# Designing an antibody Fv against the esterase Rv1847/MT1895

This site on the bacterial esterase Rv1847/MT1895 poses a mixed chemical problem. A binder has to cover a largely nonpolar helix and an alanine-rich strand, which offers little besides methyl groups and backbone, while also accommodating an arginine with acidic neighbors.

Target: MGGLAAAASAAGIVNGGVYCTIIETLASVGGGVWFGDRGHVVGVNNNTDFLRAVREGSLRGVATPIHQGRSQQLWQVQITDEQDRLVARGQVRLQNLTADGAAKA

Starting Fv: VH: QVHLQQSGAELLRPGTSVKMSCKASGYIFTYYYLGWTKQRPGHGLEWIGDIFSPLDWINYNEKFKGKATLTADKSSSTAYMQFSSLTSEDSAIYYCARMDTYLGFGLYYAYWGQGTSVTVSS VL: DIILTQDELSNPVTSGESVSISCRSSKSLLYSKGNNYLNWFLQRPGQSPQLLIYLASKRYSGVSDRFSGSGSGTDFTLEISRVKAEDVGVYYCQQHYGATSTFGGGTKLEIK

Structure prediction before any mutation:
């Protein structure tokens, strides 16, 4: 299972909106790494569930690809606590945007 | 090639502060954490903290909270660490390192800067 | 805080021998999918640390197959076979289980 992992303190996460931002960022970084020098990616949908309130300790986020196509990608991101319990999860759809030089190819 | 170029050696007086830099090249700066470690002469490695610039996520070793301040300038691909209220105990080599992952698992520092030597003298 | 304890080697190692370096963690580093978040580094004199092993047992790209890691949970071992002069330095284990990290105290390897 390919993807991106990140870890951070829970102390700065005060509402569900922050989880949406985290999940979008992790998916976009994961998708950007995969798309590489072909261009960049932008998010076009984010669906995030908030499952558990956490106020202290560490959180771990793992972004894994569901689909990586020519035009779009779909990523799943799971946020877990120190007991490996699911705190939040989301799916993010990314649009691949080819580099300016793609028109010349 | 991933490269981390750290700022030059510093000779400082007690009670002052220092800000050192770590300039990244050969990869997309905003895709990875950058961590900082301390090594006093004759001592081992001590983790200070790390920063993930896209989210301004900063993690500190509790020992260094209030002492170290980590920042990043995404436009120049440069991370900074500032130490305040310097004492002789802060005399050390300070390293930056890029944190990598394996297929979404593990967090490890594969790429290291050359180190910045800080000497605090009376 | 996760404390990592490394034992000292009692004597310098003879060139060509094998050596084992231990690391014990105050807390299990085993994650839900069987991965142990323990890394090993070598710091040669005057150099930056070099990653050898990640996830307790995976050799980093370009690292000699004379280095191998093993262990799980709280007890970990770095094995170095056919020790060479270039292996001289200090070996550190490091955990990054959660948002913060710690290093072990280091184990100095000397050859005589």
């Amino acid at each position: 299972m390919g993807g991106l992992a990140a870890a951070a303190s829970a102390a700065g996460i005060v509402n569900g909106g922050v989880y949406c931002t985290i999940i979008e960022t992790l998916a976009s970084v994961g998708g950007g790494v995969w798309f590489g020098d072909r261009g960049h990616v932008v998010g076009v949908n984010n669906n995030t569930d908030f499952l558990r309130a956490v106020r202290e300790g560490s959180l771990r986020g793992v972004a894994t690809p569901i689909h990586q196509g020519r035009s779009q990608q779909l990523w799943q991101v799971q946020i877990t606590d120190e007991q490996d319990r699911l705190v939040a999860r989301g799916q993010v759809r990314l649009q691949n945007l080819t580099a300016d030089g793609a028109a010349k190819a | 090639q991933v490269h981390l170029q750290q700022s030059g050696a510093e000779l400082l007086r007690p009670g002052t502060s220092v800000k050192m830099s770590c300039k990244a090249s050969g990869y997309i700066f905003t895709y990875y954490y950058l961590g900082w470690t301390k090594q006093r002469p004759g001592h081992g490695l001590e983790w200070i903290g790390d920063i993930f610039s896209p989210l301004d996520w900063i993690n500190y070793n509790e020992k260094f909270k209030g002492k170290a301040t980590l920042t990043a300038d995404k436009s120049s691909s440069t991370a900074y660490m500032q130490f305040s209220s310097l004492t002789s105990e802060d005399s050390a080599i300070y390293y930056c390192a890029r944190m990598d992952t394996y297929l979404g698992f593990g967090l490890y520092y594969a790429y290291w800067g050359q180190g910045t030597s800080v000497t605090v003298s009376s | 805080d996760i404390i990592l304890t490394q034992d000292e080697l009692s004597n310098p190692v003879t060139s060509g021998e094998s050596v084992s370096i231990s690391c014990r963690s105050s807390k299990s580093l085993l994650y839900s999918k069987g991965n142990n978040y323990l890394n090993w580094f070598l710091q040669r004199p005057g150099q930056s640390p070099q990653l050898l092993i990640y996830l307790a047992s995976k050799r980093y790209s370009g690292v000699s197959d004379r280095f191998s890691g093993s262990g799980s949970g709280t007890d970990f071992t770095l094995e170095i076979s056919r020790v060479k002069a270039e292996d001289v330095g200090v070996y550190y284990c490091q955990q990054h289980y959660g948002a913060t990290s710690t290093f072990g105290g280091g184990t100095k390897l000397e050859i005589k």

All structures and binding effects here come from computation, not experiment. Numbering is sequential along each chain. Binder residues are marked VH or VL, and each trial modifies the incumbent, the best design so far.

## Trial 1: VH Y31R

In a word, the prediction for VH Y31R is worse. The tyrosine, in CDR-H1, rests against V29, G32 and V33 of the target helix, whereas the arginine variant cannot be placed reliably. A flexible, charged side chain is probably a poor match for this nonpolar patch.

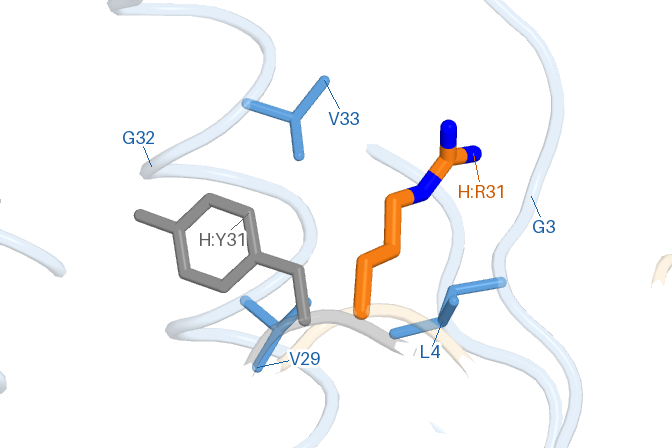
VH Y31R near target V29, G32 and V33, with the old side chain gray, the new one orange and target residues blue. Each close-up shows one of several predicted models, with close polar atoms joined by dashes; the text counts only contacts that most of the models share.

## Trial 2: VH Y31K/F52I/W57V/G104Y

Benchmarked against the incumbent, VH Y31K/F52I/W57V/G104Y ranks far lower for predicted binding. Three aromatics go at once: VH Y31 from the helix, VH F52 from target T25, and VH W57 from target A8 and I22. A bulky ring also replaces VH G104, whose backbone hydrogen-bonds to that of target G3. No dependable pose emerges, and the blame cannot be divided.

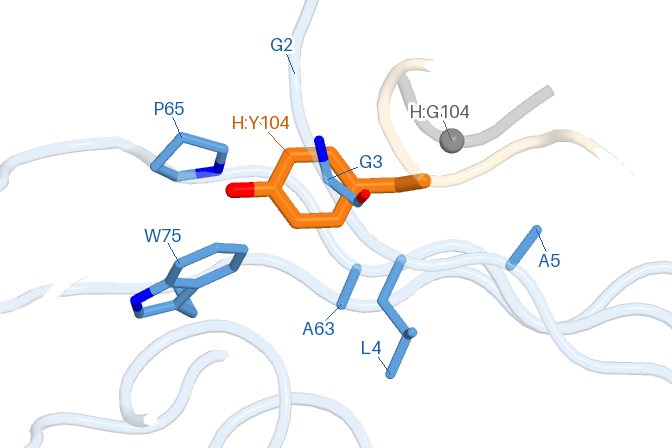
VH G104Y, overlaid on the earlier design's pose, near target G3, L4 and A5.

## Trial 3: VH L55T/L107T and VL S32T/G98P

In silico, affinity drops sharply with VH L55T/L107T and VL S32T/G98P. In the incumbent, VH L55 covers target T21, I22 and T25, VH L107 meets target A5, and both VL residues only graze the surface. Shorter, more polar threonines may give up useful packing, or proline may distort CDR-L3, but the variant's pose is too uncertain to tell.

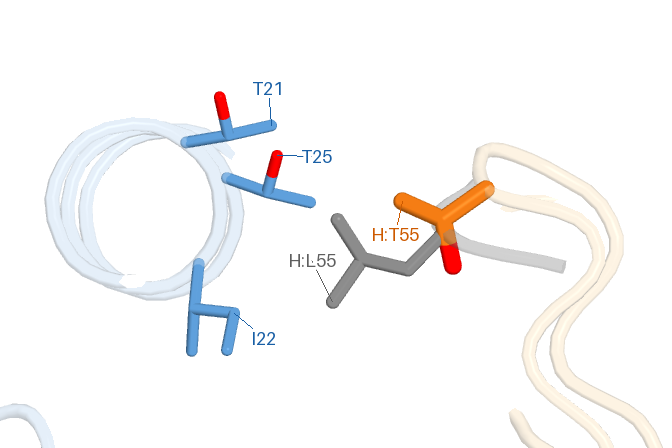
VH L55T, overlaid on the earlier design's pose, beside target T21, I22 and T25.

## Trial 4: VH Y31L and VL G98D

The short verdict on VH Y31L with VL G98D is a much worse prediction, with no trustworthy pose. Leucine stays hydrophobic but lacks the flat ring that lies on the helix. Aspartate adds charge where glycine skims target A7, S58 and R60. Either could be responsible.

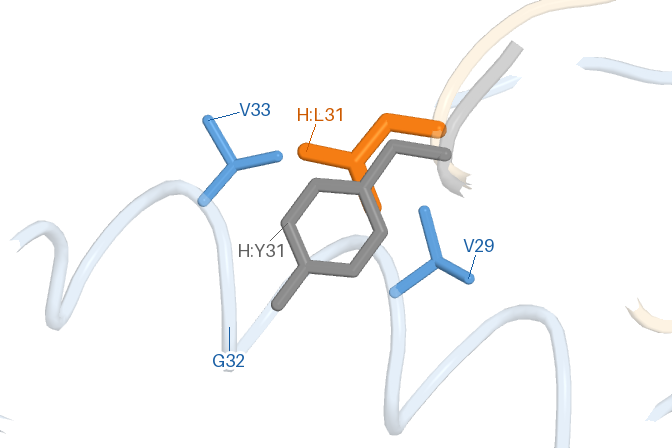
VH Y31L beside target V29, G32 and V33.

## Trial 5: VL Y31R

VL Y31R ranks above the incumbent for predicted binding. This CDR-L1 tyrosine leans on target R60 and hydrogen-bonds to T80. Arginine keeps the R60 contact, forms a salt bridge with D84 and hydrogen-bonds to the D81 backbone. The backbone of neighboring VL S32 also bonds to D84.

Engaging this acidic loop apparently outweighs having a like charge near R60, along with losing the contact from VH L55 to target T21 and the bond from VL A99 to target S58. The mutation is carried forward.

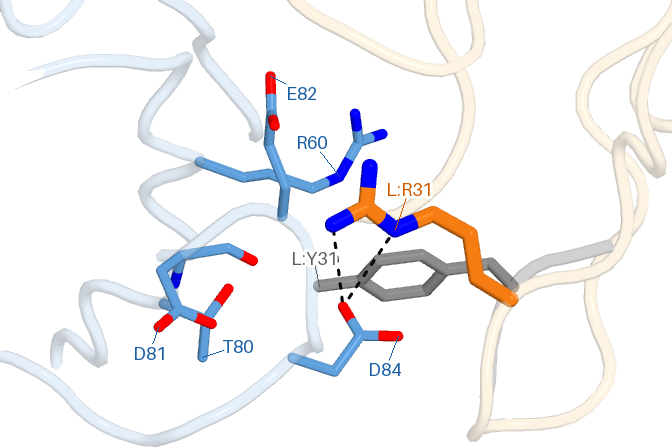
VL Y31R among target R60, T80, D81 and D84.

## Trial 6: VH F105E and VL S32Y

Computed affinity declines with VH F105E and VL S32Y. VL Y32 makes the same backbone bond and packing contact with target D84 as serine. VH F105 brushes target A5 and R60, but glutamate finds no stable partner, even with that arginine nearby. An unpaired charge is a plausible cost, though it is not tested alone.

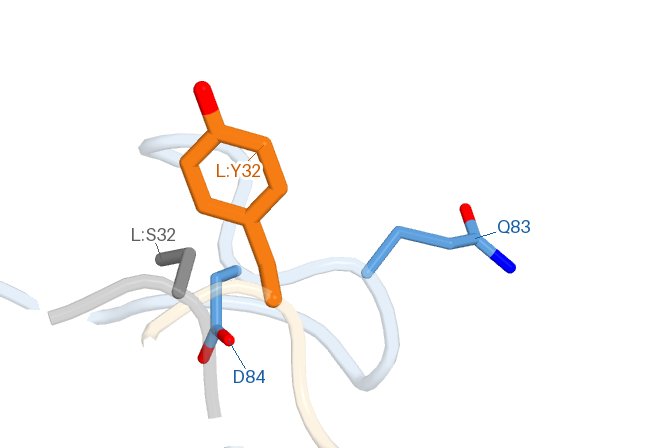
VL S32Y beside target Q83 and D84.

## Trial 7: VL R31I/Y37E

If I had to sum up the prediction for VL R31I/Y37E, it'd be neutral. Isoleucine gives up the arginine's bonds to the acidic loop, and VL S32 loses target D84 too. In exchange, VL E37 forms a salt bridge with target R60 where tyrosine simply packs, and VH T101 gains a bond to the target A5 backbone. Gains and losses seem to cancel, and the incumbent stays.

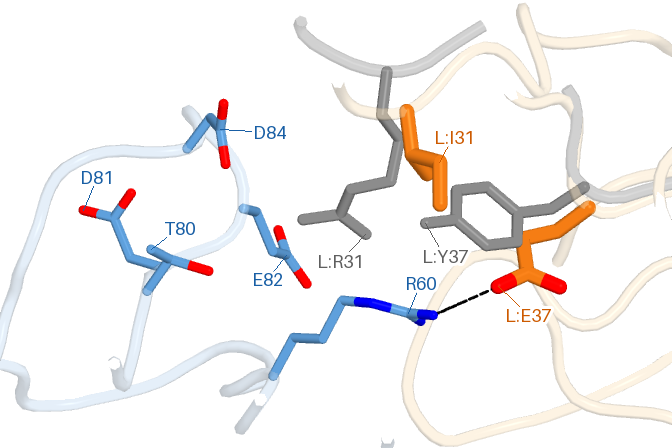
VL R31I/Y37E near target R60, D81 and D84.

## Trial 8: VH Y33L

Against the incumbent, VH Y33L ranks lower for predicted binding. Tyrosine packs against target A6 and hydrogen-bonds to the A7 backbone. Leucine makes no such bond and hardly reaches A6, so it may be too short to cover this flat strand.

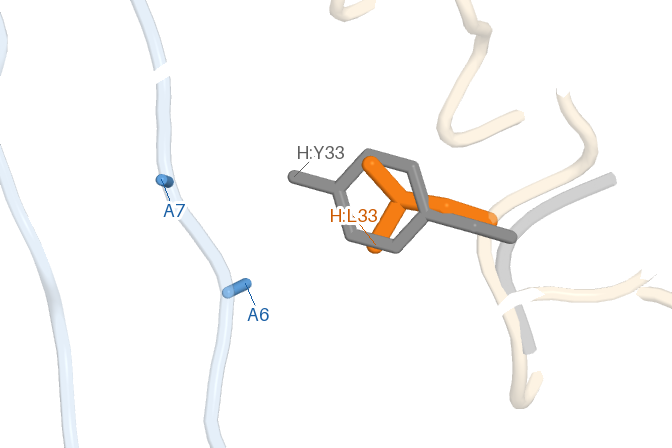
VH Y33L beside target A6 and A7.

## Trial 9: VH Y31M/L55D and VL R31K/S32H

Modelled affinity falls steeply with VH Y31M/L55D and VL R31K/S32H. The VH mutations remove the ring from the helix and put a charge where leucine meets target I22 and T25. The VL pair alters both residues holding target D84. With no reliable pose, I can't single out a cause.

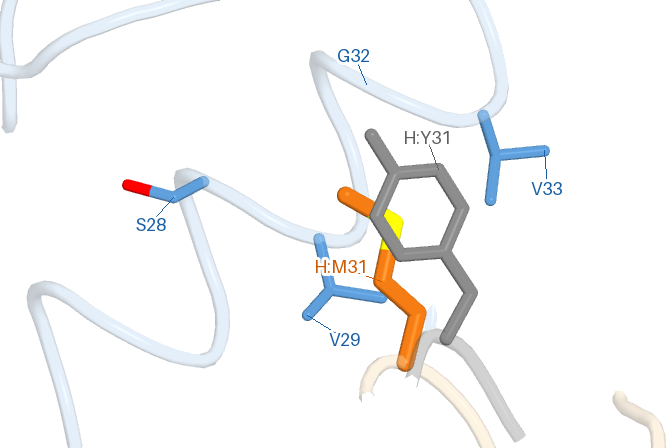
VH Y31M, overlaid on the earlier design's pose, near target V29, G32 and V33.

## Trial 10: VH Y31F

The prediction for VH Y31F is simply much worse. Only the hydroxyl is removed, yet the complex can no longer be modelled with confidence. The tyrosine's contacts with target V29, G32 and V33 are all packing, so they don't explain this. Evidently an aromatic ring alone is not enough.

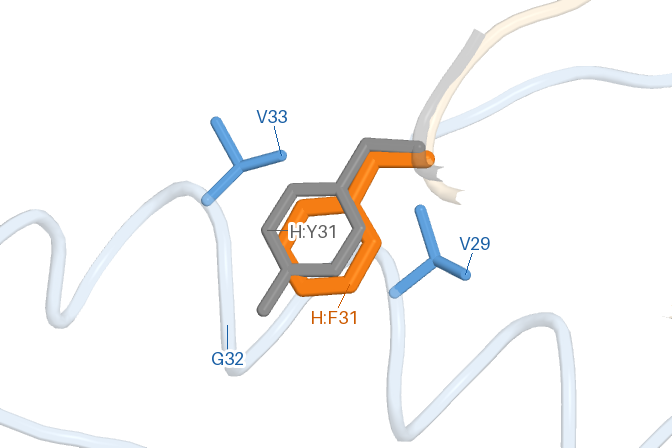
VH Y31F beside target V29, G32 and V33.

## Trial 11: VH T101S/F105L

Benchmarked against the incumbent, VH T101S/F105L ranks higher for predicted binding. In CDR-H3, threonine packs against target L4, while serine moves onto A5 and makes hydrogen bonds with its backbone. VH L105 nestles against target G3, L4 and V62, and its backbone bonds to R60, a residue phenylalanine only skims. VH Y102 also picks up target G3 and V33.

Smaller side chains may let the loop settle closer to the strand. Both mutations are kept and share the credit.

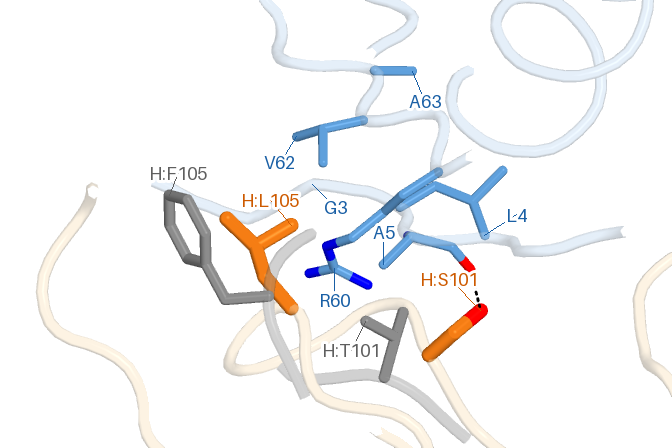
VH T101S/F105L near target G3, L4, A5, R60 and V62.

## Trial 12: VH P54A/L103G and VL Y37Q/G98T

In silico, affinity improves with VH P54A/L103G and VL Y37Q/G98T. VL T98 packs against target S58 and E82, filling space that glycine leaves open. VL Q37 keeps the hydrogen bond that tyrosine makes to target R60 in the incumbent, without the ring's packing. VH A54 loosens proline's contact with target T25, and VH G103, like leucine, stays peripheral.

VH S101 gains target L4 but loses its backbone-to-backbone bond with A5, and VH Y102 loses its new contacts. The threonine is a tempting explanation, but nothing isolates it. All four are carried forward.

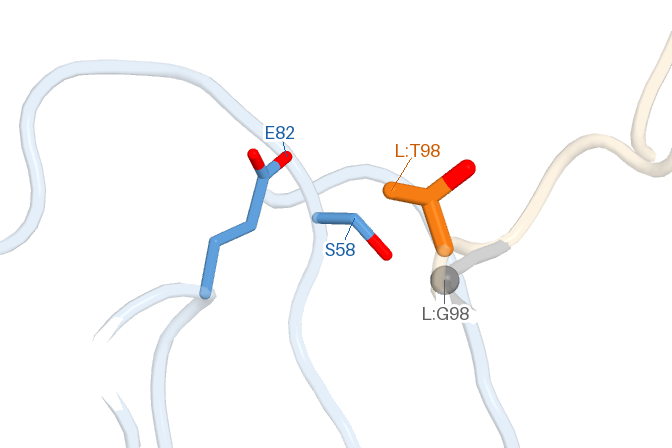
VL G98T beside target S58 and E82.

## Trial 13: VH W57M/L107Q and VL Q37W/T98S

One word covers the prediction for VH W57M/L107Q with VL Q37W/T98S: worse. VH M57 still contacts target A8 and I22, VH Q107 adds hydrogen bonds to target A5 and R60, and VL S32 adds one to D84. However, VL W37 trades its R60 bond for packing, VL S98 makes only glancing contact, and VH S101 lets go of target L4 and A5. The new bonds apparently don't repay those losses.

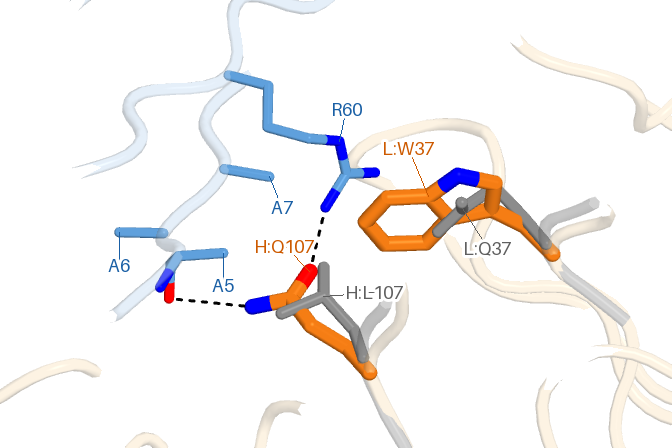
VH L107Q and VL Q37W near target A5 and R60.

## Trial 14: VH Y33M/W57I

VH Y33M/W57I ranks about level with the incumbent for predicted binding and is not adopted. Methionine loses the bond to target A7 but still packs against A6, while isoleucine keeps A8 and loses I22. Set beside VH Y33L, this hints that covering A6 matters more than the hydrogen bond, though the second mutation clouds the comparison.

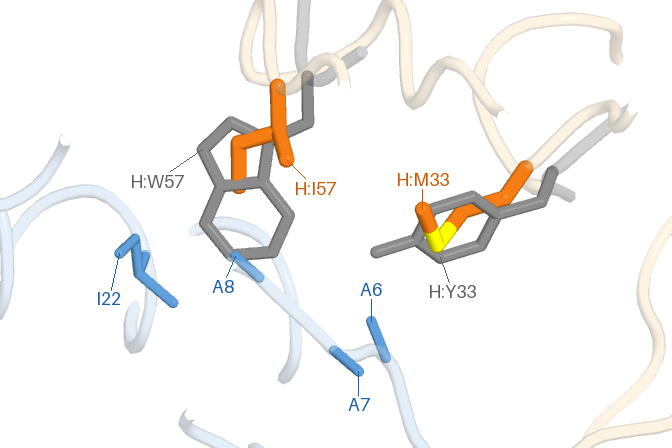
VH Y33M/W57I near target A6, A7, A8 and I22.

## Trial 15: VH L55Y/S101L

Computed affinity declines heavily with VH L55Y/S101L. Tyrosine contacts target T21 in place of I22 and T25, although VH F52 picks up T25. VH L101 keeps target L4 but loses both packing and hydrogen bonding at A5, and VH L107 slips off target R60. Both replacements may be too bulky for their positions.

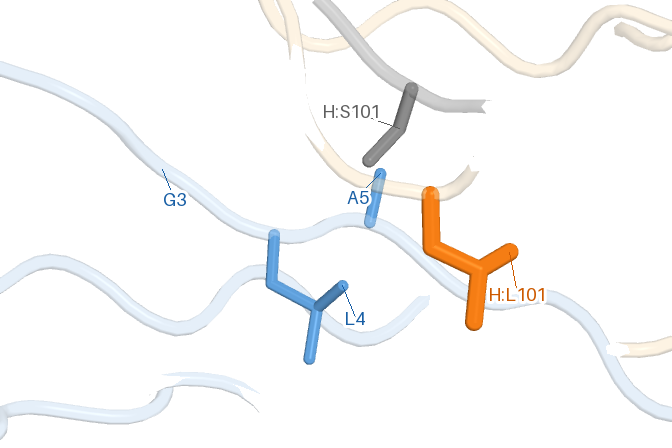
VH S101L beside target G3, L4 and A5.

## What the target wants from a binder

The best design comes from trial 12 and carries VH P54A/T101S/L103G/F105L and VL Y31R/Y37Q/G98T. Its predicted binding is far better than the starting Fv's, and its interface is modelled with confidence.

Final Fv: VH: QVHLQQSGAELLRPGTSVKMSCKASGYIFTYYYLGWTKQRPGHGLEWIGDIFSALDWINYNEKFKGKATLTADKSSSTAYMQFSSLTSEDSAIYYCARMDSYGGLGLYYAYWGQGTSVTVSS VL: DIILTQDELSNPVTSGESVSISCRSSKSLLRSKGNNQLNWFLQRPGQSPQLLIYLASKRYSGVSDRFSGSGSGTDFTLEISRVKAEDVGVYYCQQHYTATSTFGGGTKLEIK

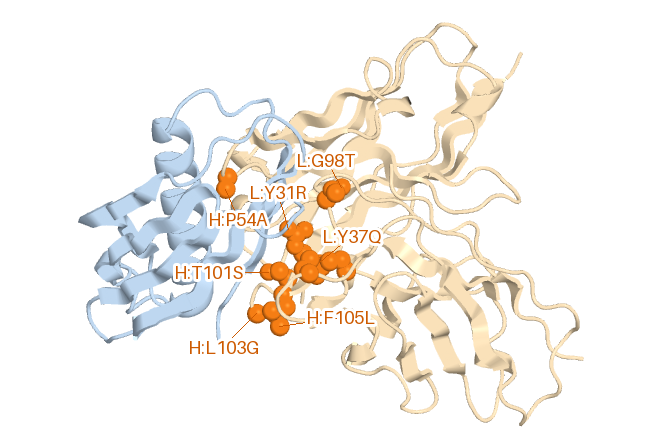
The final complex, with the target pale blue, the binder pale orange and side chains that differ from the start as orange spheres.

On the helix, the predictions favor tyrosine at VH 31 against target V29, G32 and V33. Every variant replacing it fares worse, including phenylalanine alone. Leucine suits VH 55 against target I22 and T25, although its replacements all come with other mutations.

Along the alanine-rich strand, they favor close packing and bonds to the backbone: a small serine at VH 101 by target A5, a side chain at VH 33 long enough to cover A6, and a hydrophobic one at VH 57 over A8. Leucine at VH 105 arrives with the serine but is not a prominent contact in the final model.

On the charged side, they favor arginine at VL 31 for target D84, a polar partner for R60 at VL 37, and threonine at VL 98 against S58 and E82. Only the arginine's benefit is isolated. The things to avoid are charge on the nonpolar helix, extra bulk at VH 55 and 101 together, and new hydrogen bonds that come at the expense of existing contacts with the strand.